Engineer: The target is a bacterial plasmid stabilization system protein: MPQLIWTPAALQDIQRLYRFLAEKDLNSAKRAVATIRHSVNILAHQPQVGRPVEEMDTEFREWPIDFGNSGYIALYHFDGHTAVLLAVRHQSEAGY

The starting nanobody, numbered sequentially along its chain, is: QVQLVETGGGLVQPGGSLRLSCTASGFTLSYGLMTWVRQAPGKGLEWLSGIIEKLRFKSYADSVKGRFTISRDNAKNTLYLQMNSLQPDDTAVYFCARNEELKPTGIPLDFDYWGQGTQVTVSS

Modelled complex:
Amino acid sequence: MPQLIWTPAALQDIQRLYRFLAEKDLNSAKRAVATIRHSVNILAHQPQVGRPVEEMDTEFREWPIDFGNSGYIALYHFDGHTAVLLAVRHQSEAGY
Amino acid sequence: QVQLVETGGGLVQPGGSLRLSCTASGFTLSYGLMTWVRQAPGKGLEWLSGIIEKLRFKSYADSVKGRFTISRDNAKNTLYLQMNSLQPDDTAVYFCARNEELKPTGIPLDFDYWGQGTQVTVSS
């Protein structure tokens, strides 16, 4: 069964996204992180559900994550065997 | 035994540049994760940048994105960090660190090997 491997960069992204929301609403920050972690779990079981990223090799994929009126995007790599979570950003951020 | 040795630190004025080197020794060939981490005086460890050679993927912390560039010379078994537009807040001991394989862990800064660090001081 493929596993989802978390990189240090992805872990730092979660902390960054948490801190941003926590300054405004601690409960929303906790729910956002829980939503992100829950949503990316599908990549451990169905790593092909993400969409290809236009400017990257075909193994790079994005997975959108809905949260309230906005959302997040997870960047991951899947080589047919292993899914590696590379980054998480808010949908309004300019990139990775 | 794998050893990581950082060089290239020193004193530089604000706006200046430095290139750090991390030379690996010991006979271990792998396509693992190589990273740069720093520790400012009185602060904890801060992850800066990483390179996953197998994926040809580089990543940077927001605090250094656009100013720092990670690179690797596999023939020389050396990792580099080019640091431009240095500011006093960049003053820290800089470490390179390595995992031989990607881990399915959620533990931050859990690296198998660490260098001894090199001091970078940015001061006018």

Analyst: Every structure and outcome here is predicted, and none is measured.

Engineer: Is predicted binding gained or reduced with L55S and F57I in the binder's CDR2?

Analyst: Reduced. Binder L55 rests against target H77, and F57 against target L75 and L86, all on strands. The variant has no reliable pose. Both side chains shrink, probably costing hydrophobic packing, though their effects can't be separated. The start remains the reference.

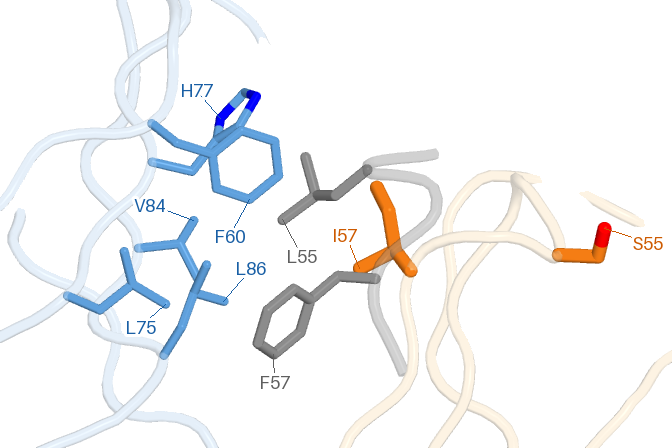
L55S and F57I laid onto the reference pose, with old side chains gray, new ones orange, and target F60, L75, H77, V84 and L86 blue. Throughout, dashed lines are the polar contacts of just the one model drawn; some don't hold up in repeat predictions, and the text doesn't count them.

Engineer: Do P104L and G106L, in CDR3, raise, lower or preserve predicted binding?

Analyst: They lower it. In the reference, P104 lies against target Q3 and G106 grazes target L11. The variant can't be placed with confidence, so the cause is unclear. Replacing a rigid proline and a flexible glycine may alter the loop's shape.

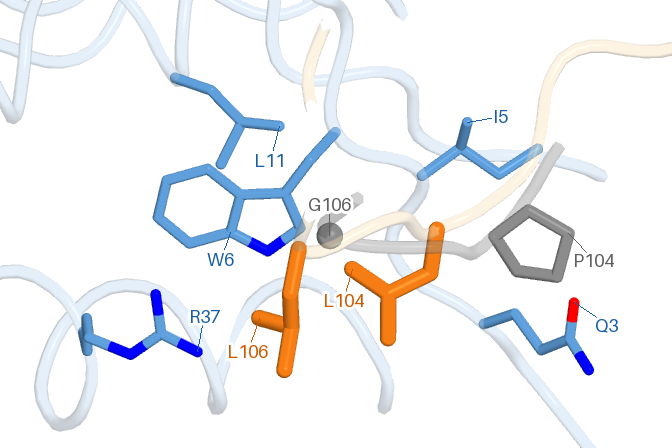
P104L and G106L, with target Q3, I5, W6, L11 and R37.

Engineer: If built, would a variant with T35N in CDR1 and G106R in CDR3 beat the reference?

Analyst: Most likely, yes, and it becomes the reference. T35 has no stable contact, while N35 brushes target P8. R106 only skims target L11, as the glycine does. Such light contacts don't explain the gain or show which change supplies it.

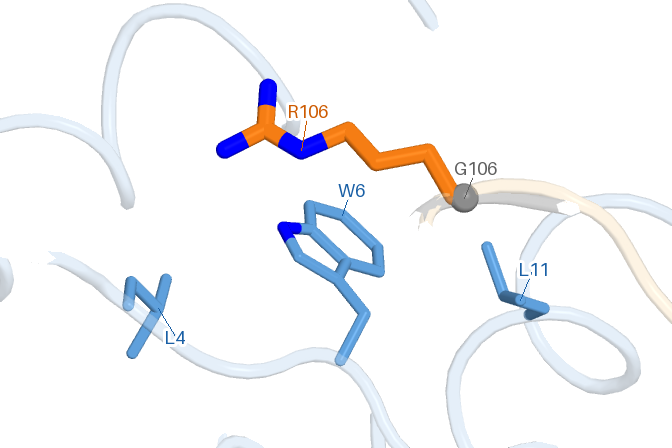
G106R, with target L4, W6 and L11.

Engineer: Is modelled binding gained or reduced with L55D and S59F in CDR2?

Analyst: Sharply reduced. Binder L55 now packs against target H77 and V84, and S59 lightly touches target A9. No dependable pose emerges for the variant. A charge beside valine could be costly, as could a bulky ring in serine's place.

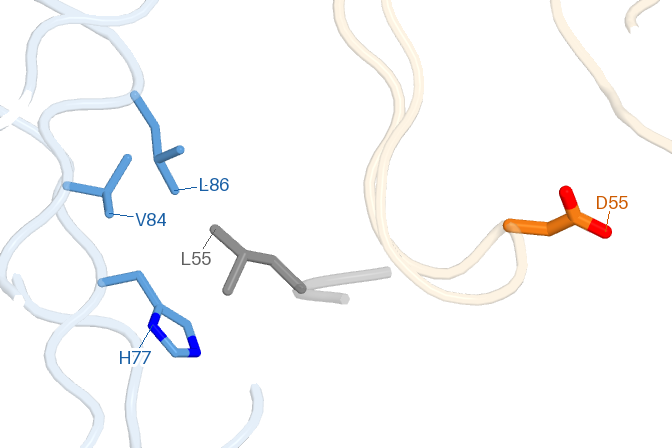
L55D laid onto the reference pose, with target H77, V84 and L86.

Engineer: Does L55N alone raise, lower or preserve predicted binding?

Analyst: It lowers it greatly. The variant has no trustworthy pose to compare with leucine's packing against target H77 and V84. Asparagine is close to leucine in size but polar, which suggests that this strand surface needs a nonpolar partner.

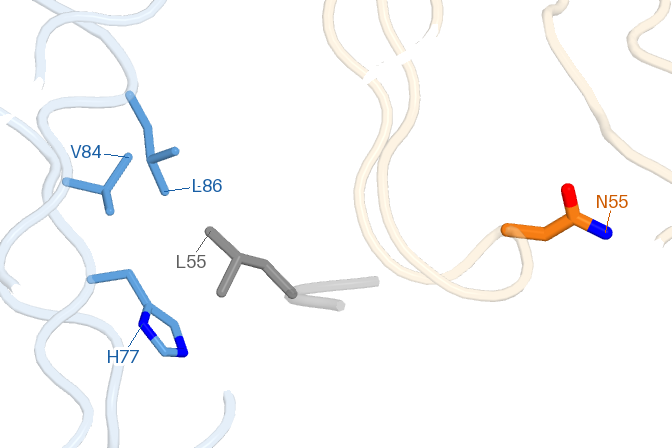
L55N laid onto the reference pose, with target H77, V84 and L86.

Engineer: Would Y31T in CDR1 with P104S in CDR3 be expected to outbind the reference?

Analyst: Most likely, yes, and both carry forward. Binder position 31 has no lasting contact either way. Position 104 trades packing against target Q3 for hydrogen bonds to the backbone of target L4 and W6. Serine can donate hydrogen bonds to a strand where proline cannot, a plausible reason, though the change isn't isolated.

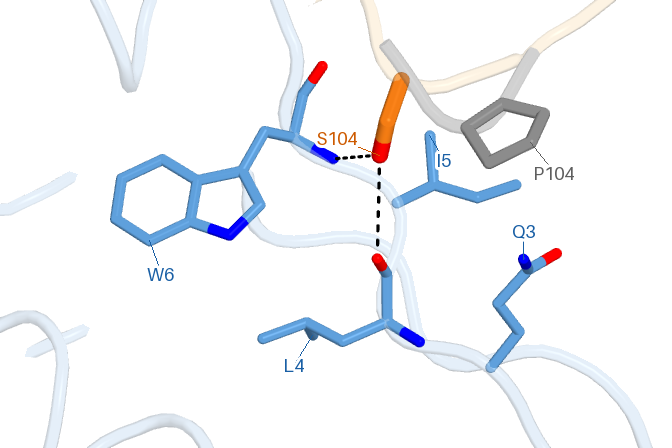
P104S, with target Q3, L4, I5 and W6.

Engineer: Is computed binding gained or reduced with F57E in CDR2?

Analyst: Heavily reduced. The binder's phenylalanine covers target F60, L75 and L86, and with glutamate no pose is convincing. Burying a carboxylate on that hydrophobic patch would presumably strip away its water with no opposite charge to compensate.

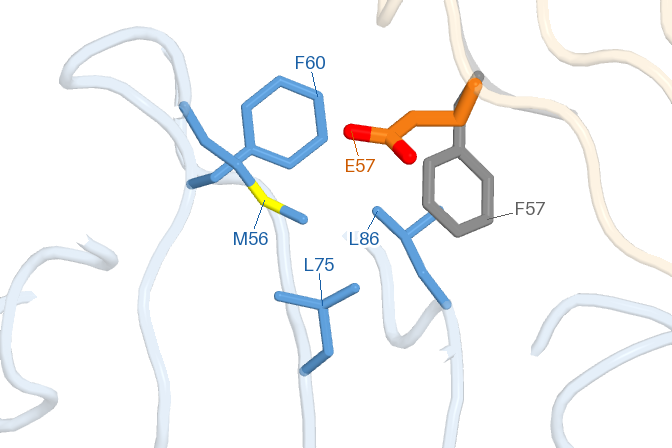
F57E laid onto the reference pose, with target M56, F60, L75 and L86.

Engineer: Does F57N raise, lower or preserve predicted binding?

Analyst: It lowers it. Asparagine still reaches target L86 but loses F60 and L75. Elsewhere, binder L55 picks up target V84, while S104 loses its hydrogen bond to target W6. A small polar side chain seems unable to cover the patch as the ring does.

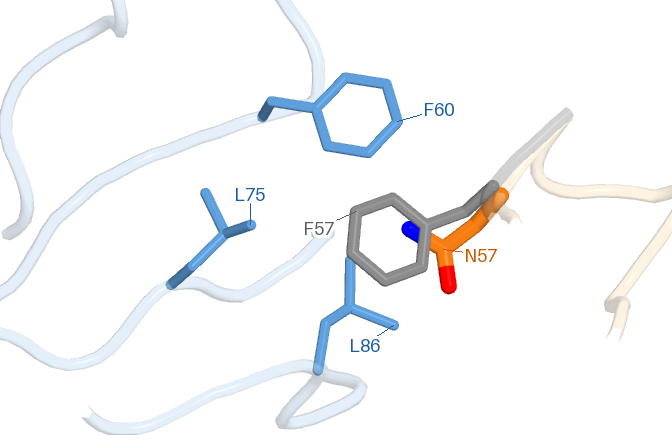
F57N, with target F60, L75 and L86.

Engineer: Would a variant with S59Y in CDR2 beat the reference?

Analyst: Probably not; it's predicted to fall far short. Binder S59 just grazes A9 on the target's helix, and the tyrosine variant has no reliable placement. Together with the variant containing S59F, this suggests too little room for an aromatic ring.

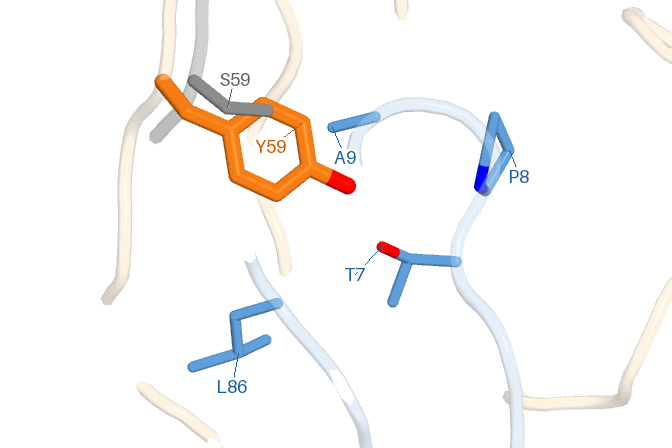
S59Y, with target T7, P8, A9 and L86.

Engineer: Is predicted binding gained or reduced with L33N in CDR1?

Analyst: Neither; it's about unchanged, so the reference keeps leucine. Asparagine gives up the packing against target P8. Binder S104 loses its hydrogen bond to target L4 but packs against I5, while binder T105 gains a backbone hydrogen bond with target W6 and contact with L11. These adjustments may offset the loss.

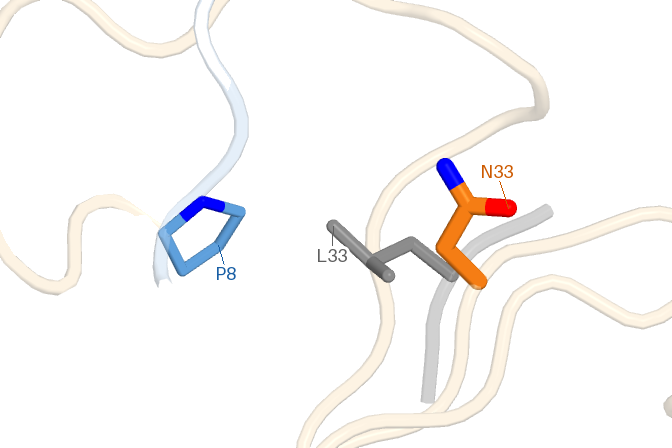
L33N, with target P8.

Engineer: Does E53F in CDR2 raise, lower or preserve modelled binding?

Analyst: It raises it, and this variant is the new reference. Neither side chain makes a steady contact with the target, so the contacts offer no explanation. An indirect effect on the loop carrying binder L55 and F57 is possible.

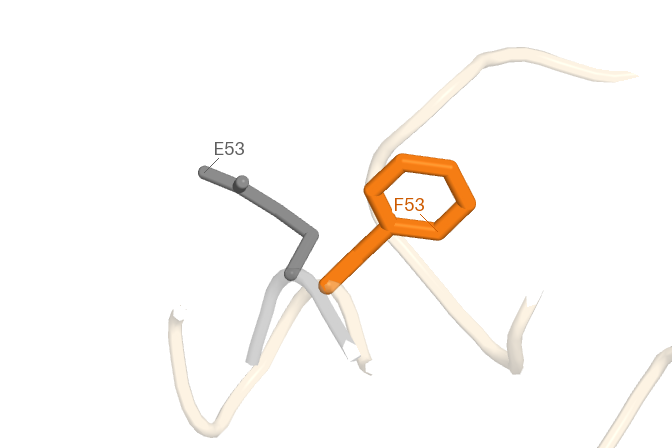
E53F, with no target residue close enough to draw.

Engineer: If built, would F57L in CDR2 with P108V in CDR3 beat the reference?

Analyst: Probably not; its predicted binding is much weaker. Binder F57 sits on target F60, L75 and L86, and P108 brushes target Q15. The variant's pose is uncertain. Leucine is hydrophobic but lacks the broad ring, and valine removes proline's backbone constraint, so either could contribute.

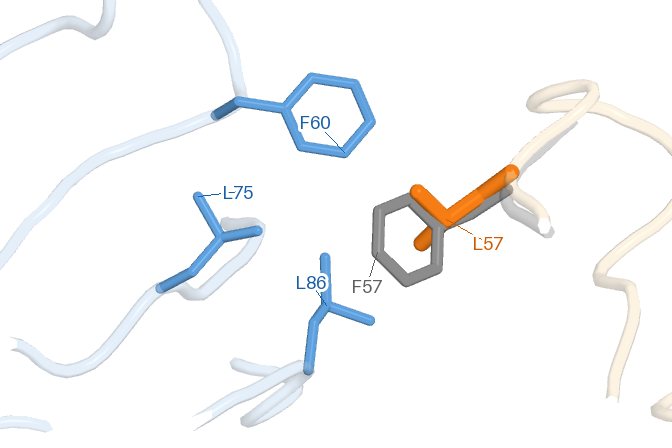
F57L laid onto the reference pose, with target F60, L75 and L86.

Engineer: Is computed binding gained or reduced with L109V in CDR3?

Analyst: Gained, and the change is kept. Neither leucine nor valine holds a target contact, but neighbouring binder P108 now settles against target P8, L11 and Q15. The smaller, beta-branched residue may shape the loop so that the proline meets the helix.

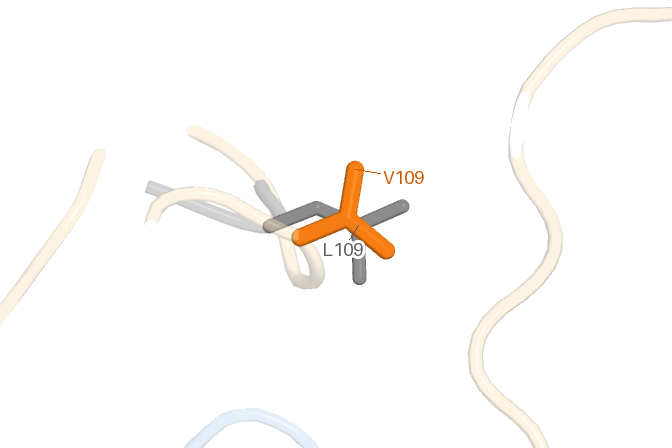
L109V, with no target residue close enough to draw.

Engineer: Does N35T, restoring the starting CDR1 residue, raise, lower or preserve predicted binding?

Analyst: It roughly preserves it, and the reference retains N35. Threonine loses the faint touch on target P8, which appears to matter little. That points to G106R as the likelier source of their earlier joint gain, although the binder has since changed elsewhere.

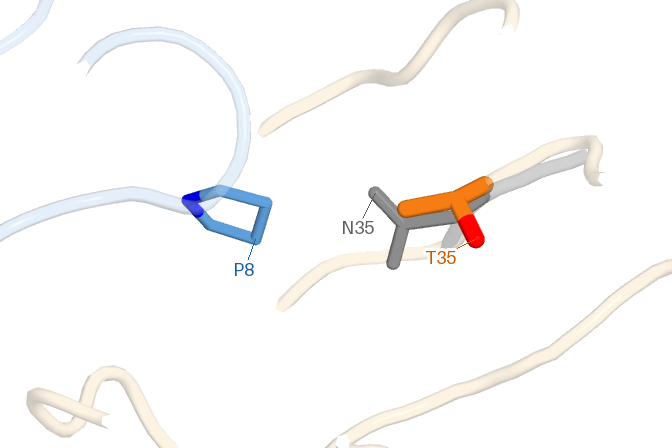
N35T, with target P8.

Engineer: Would N35V in CDR1 with P108M in CDR3 be expected to outbind the reference?

Analyst: Probably not; it would fall far short. V35 loses the light contact with target P8. Binder P108 packs against target P8, L11, Q12 and Q15, whereas M108 lies on I5, T7 and P8 in a shifted pose. Binder M108 and R106 form backbone hydrogen bonds with target W6, but S104 loses its bond there, and binder L102 leaves target I5 and V84. The new contacts apparently can't replace the old arrangement.

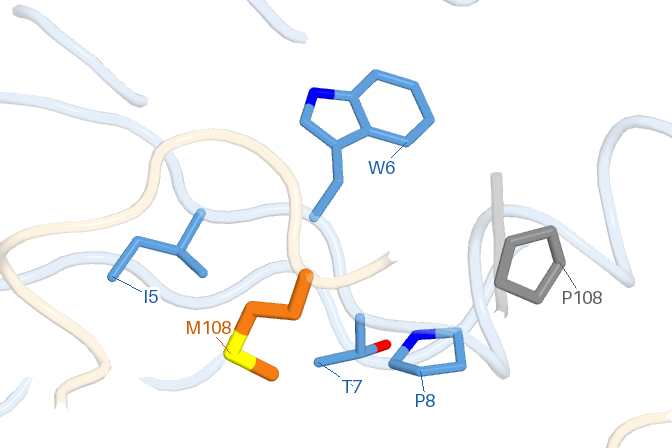
P108M, with the old binder laid onto the new pose beside target I5, W6, T7 and P8.

Engineer: Is predicted binding gained or reduced with F57Y in CDR2 and K103L in CDR3?

Analyst: Greatly reduced. Tyrosine keeps the packing against target F60, L75 and L86. Binder K103 skims target I5 and W6, and L103 only I5. Binder L102 loses target V84, while binder K65 gains a hydrogen bond to the backbone of target Y96. A hydroxyl on a hydrophobic patch may be costly, but the contacts don't clearly explain so large a drop or single out either change.

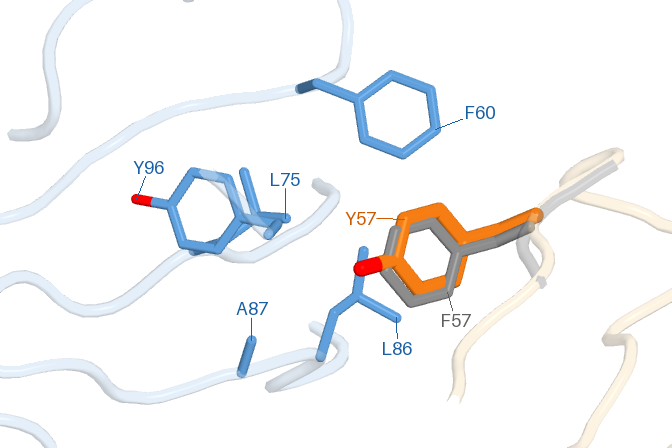
F57Y, with target F60, L75, L86, A87 and Y96.

Engineer: Does S104W in CDR3 raise, lower or preserve modelled binding?

Analyst: It lowers it by a wide margin. Serine's hydrogen bonds to the backbone of target L4 and W6 give way to a glancing contact with I5. Tryptophan lacks the hydroxyl and is probably too large to sit so close to the strand.

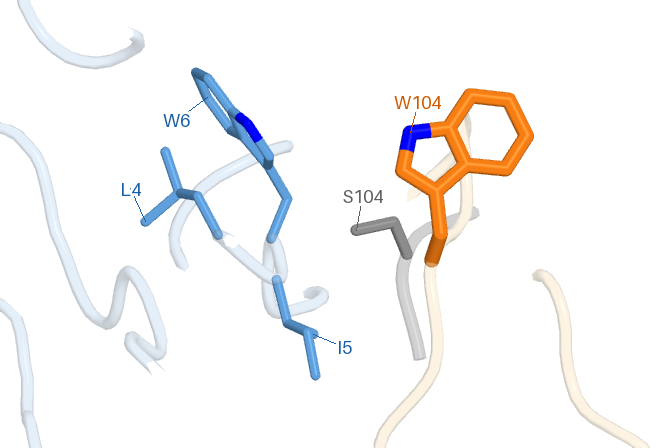
S104W, with target L4, I5 and W6.

Engineer: If built, would a variant with K103V and P108V in CDR3 beat the reference?

Analyst: Probably not; it's predicted to bind far less well. V103 packs against target I5, which lysine only grazes, but V108 trades proline's helix packing for light touches on target W6 and L11. The pose moves, binder L102 loses target I5 and V84, and S104 loses its bond to target W6. Every variant replacing P108 fares badly, though each carries another change too.

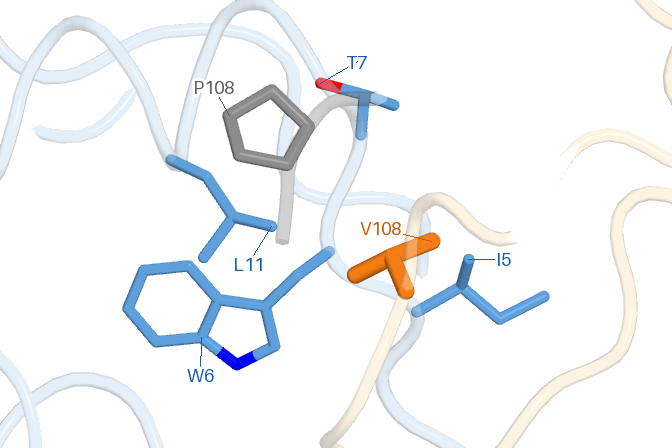
P108V, with the old binder laid onto the new pose beside target I5, W6, T7 and L11.

Engineer: Which variant ranks highest overall?

Analyst: The one carrying Y31T, T35N, E53F, P104S, G106R and L109V, which has a confidently modelled interface and is predicted to bind far better than the start: QVQLVETGGGLVQPGGSLRLSCTASGFTLSTGLMNWVRQAPGKGLEWLSGIIFKLRFKSYADSVKGRFTISRDNAKNTLYLQMNSLQPDDTAVYFCARNEELKSTRIPVDFDYWGQGTQVTVSS

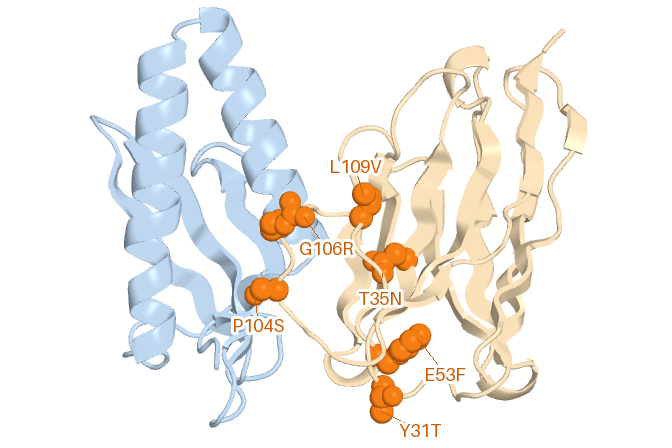
The whole final complex, with the target pale blue, the binder pale orange and side chains that differ from the start as orange spheres.

Engineer: What does this target want from a binder?

Analyst: The predictions favor hydrophobic side chains on the target's strands: phenylalanine at binder position 57 over target F60, L75 and L86, and leucine at 55 against target H77. In CDR3 they favor a small hydrogen bond donor, serine, at 104 for the backbone of target L4 and W6. They also favor proline at 108 against the target's helix, apparently helped by valine at 109. Phenylalanine at 53 helps for reasons the contacts don't show.

Other contacts come from positions no variant changes. Binder L102 meets target I5 and V84, framework W47 meets target P8, A9 and Q12, and binder F111 also meets P8. Framework D62 forms a salt bridge with target R16, though it sits near the like charge of target E93.

Binder positions 33 and 35 tolerate the single changes tried. The predictions argue against polar or charged residues at 55 and 57, large aromatic rings at 59 and 104, and CDR3 changes that pull L102 and S104 away from the target's strands, even when new contacts form.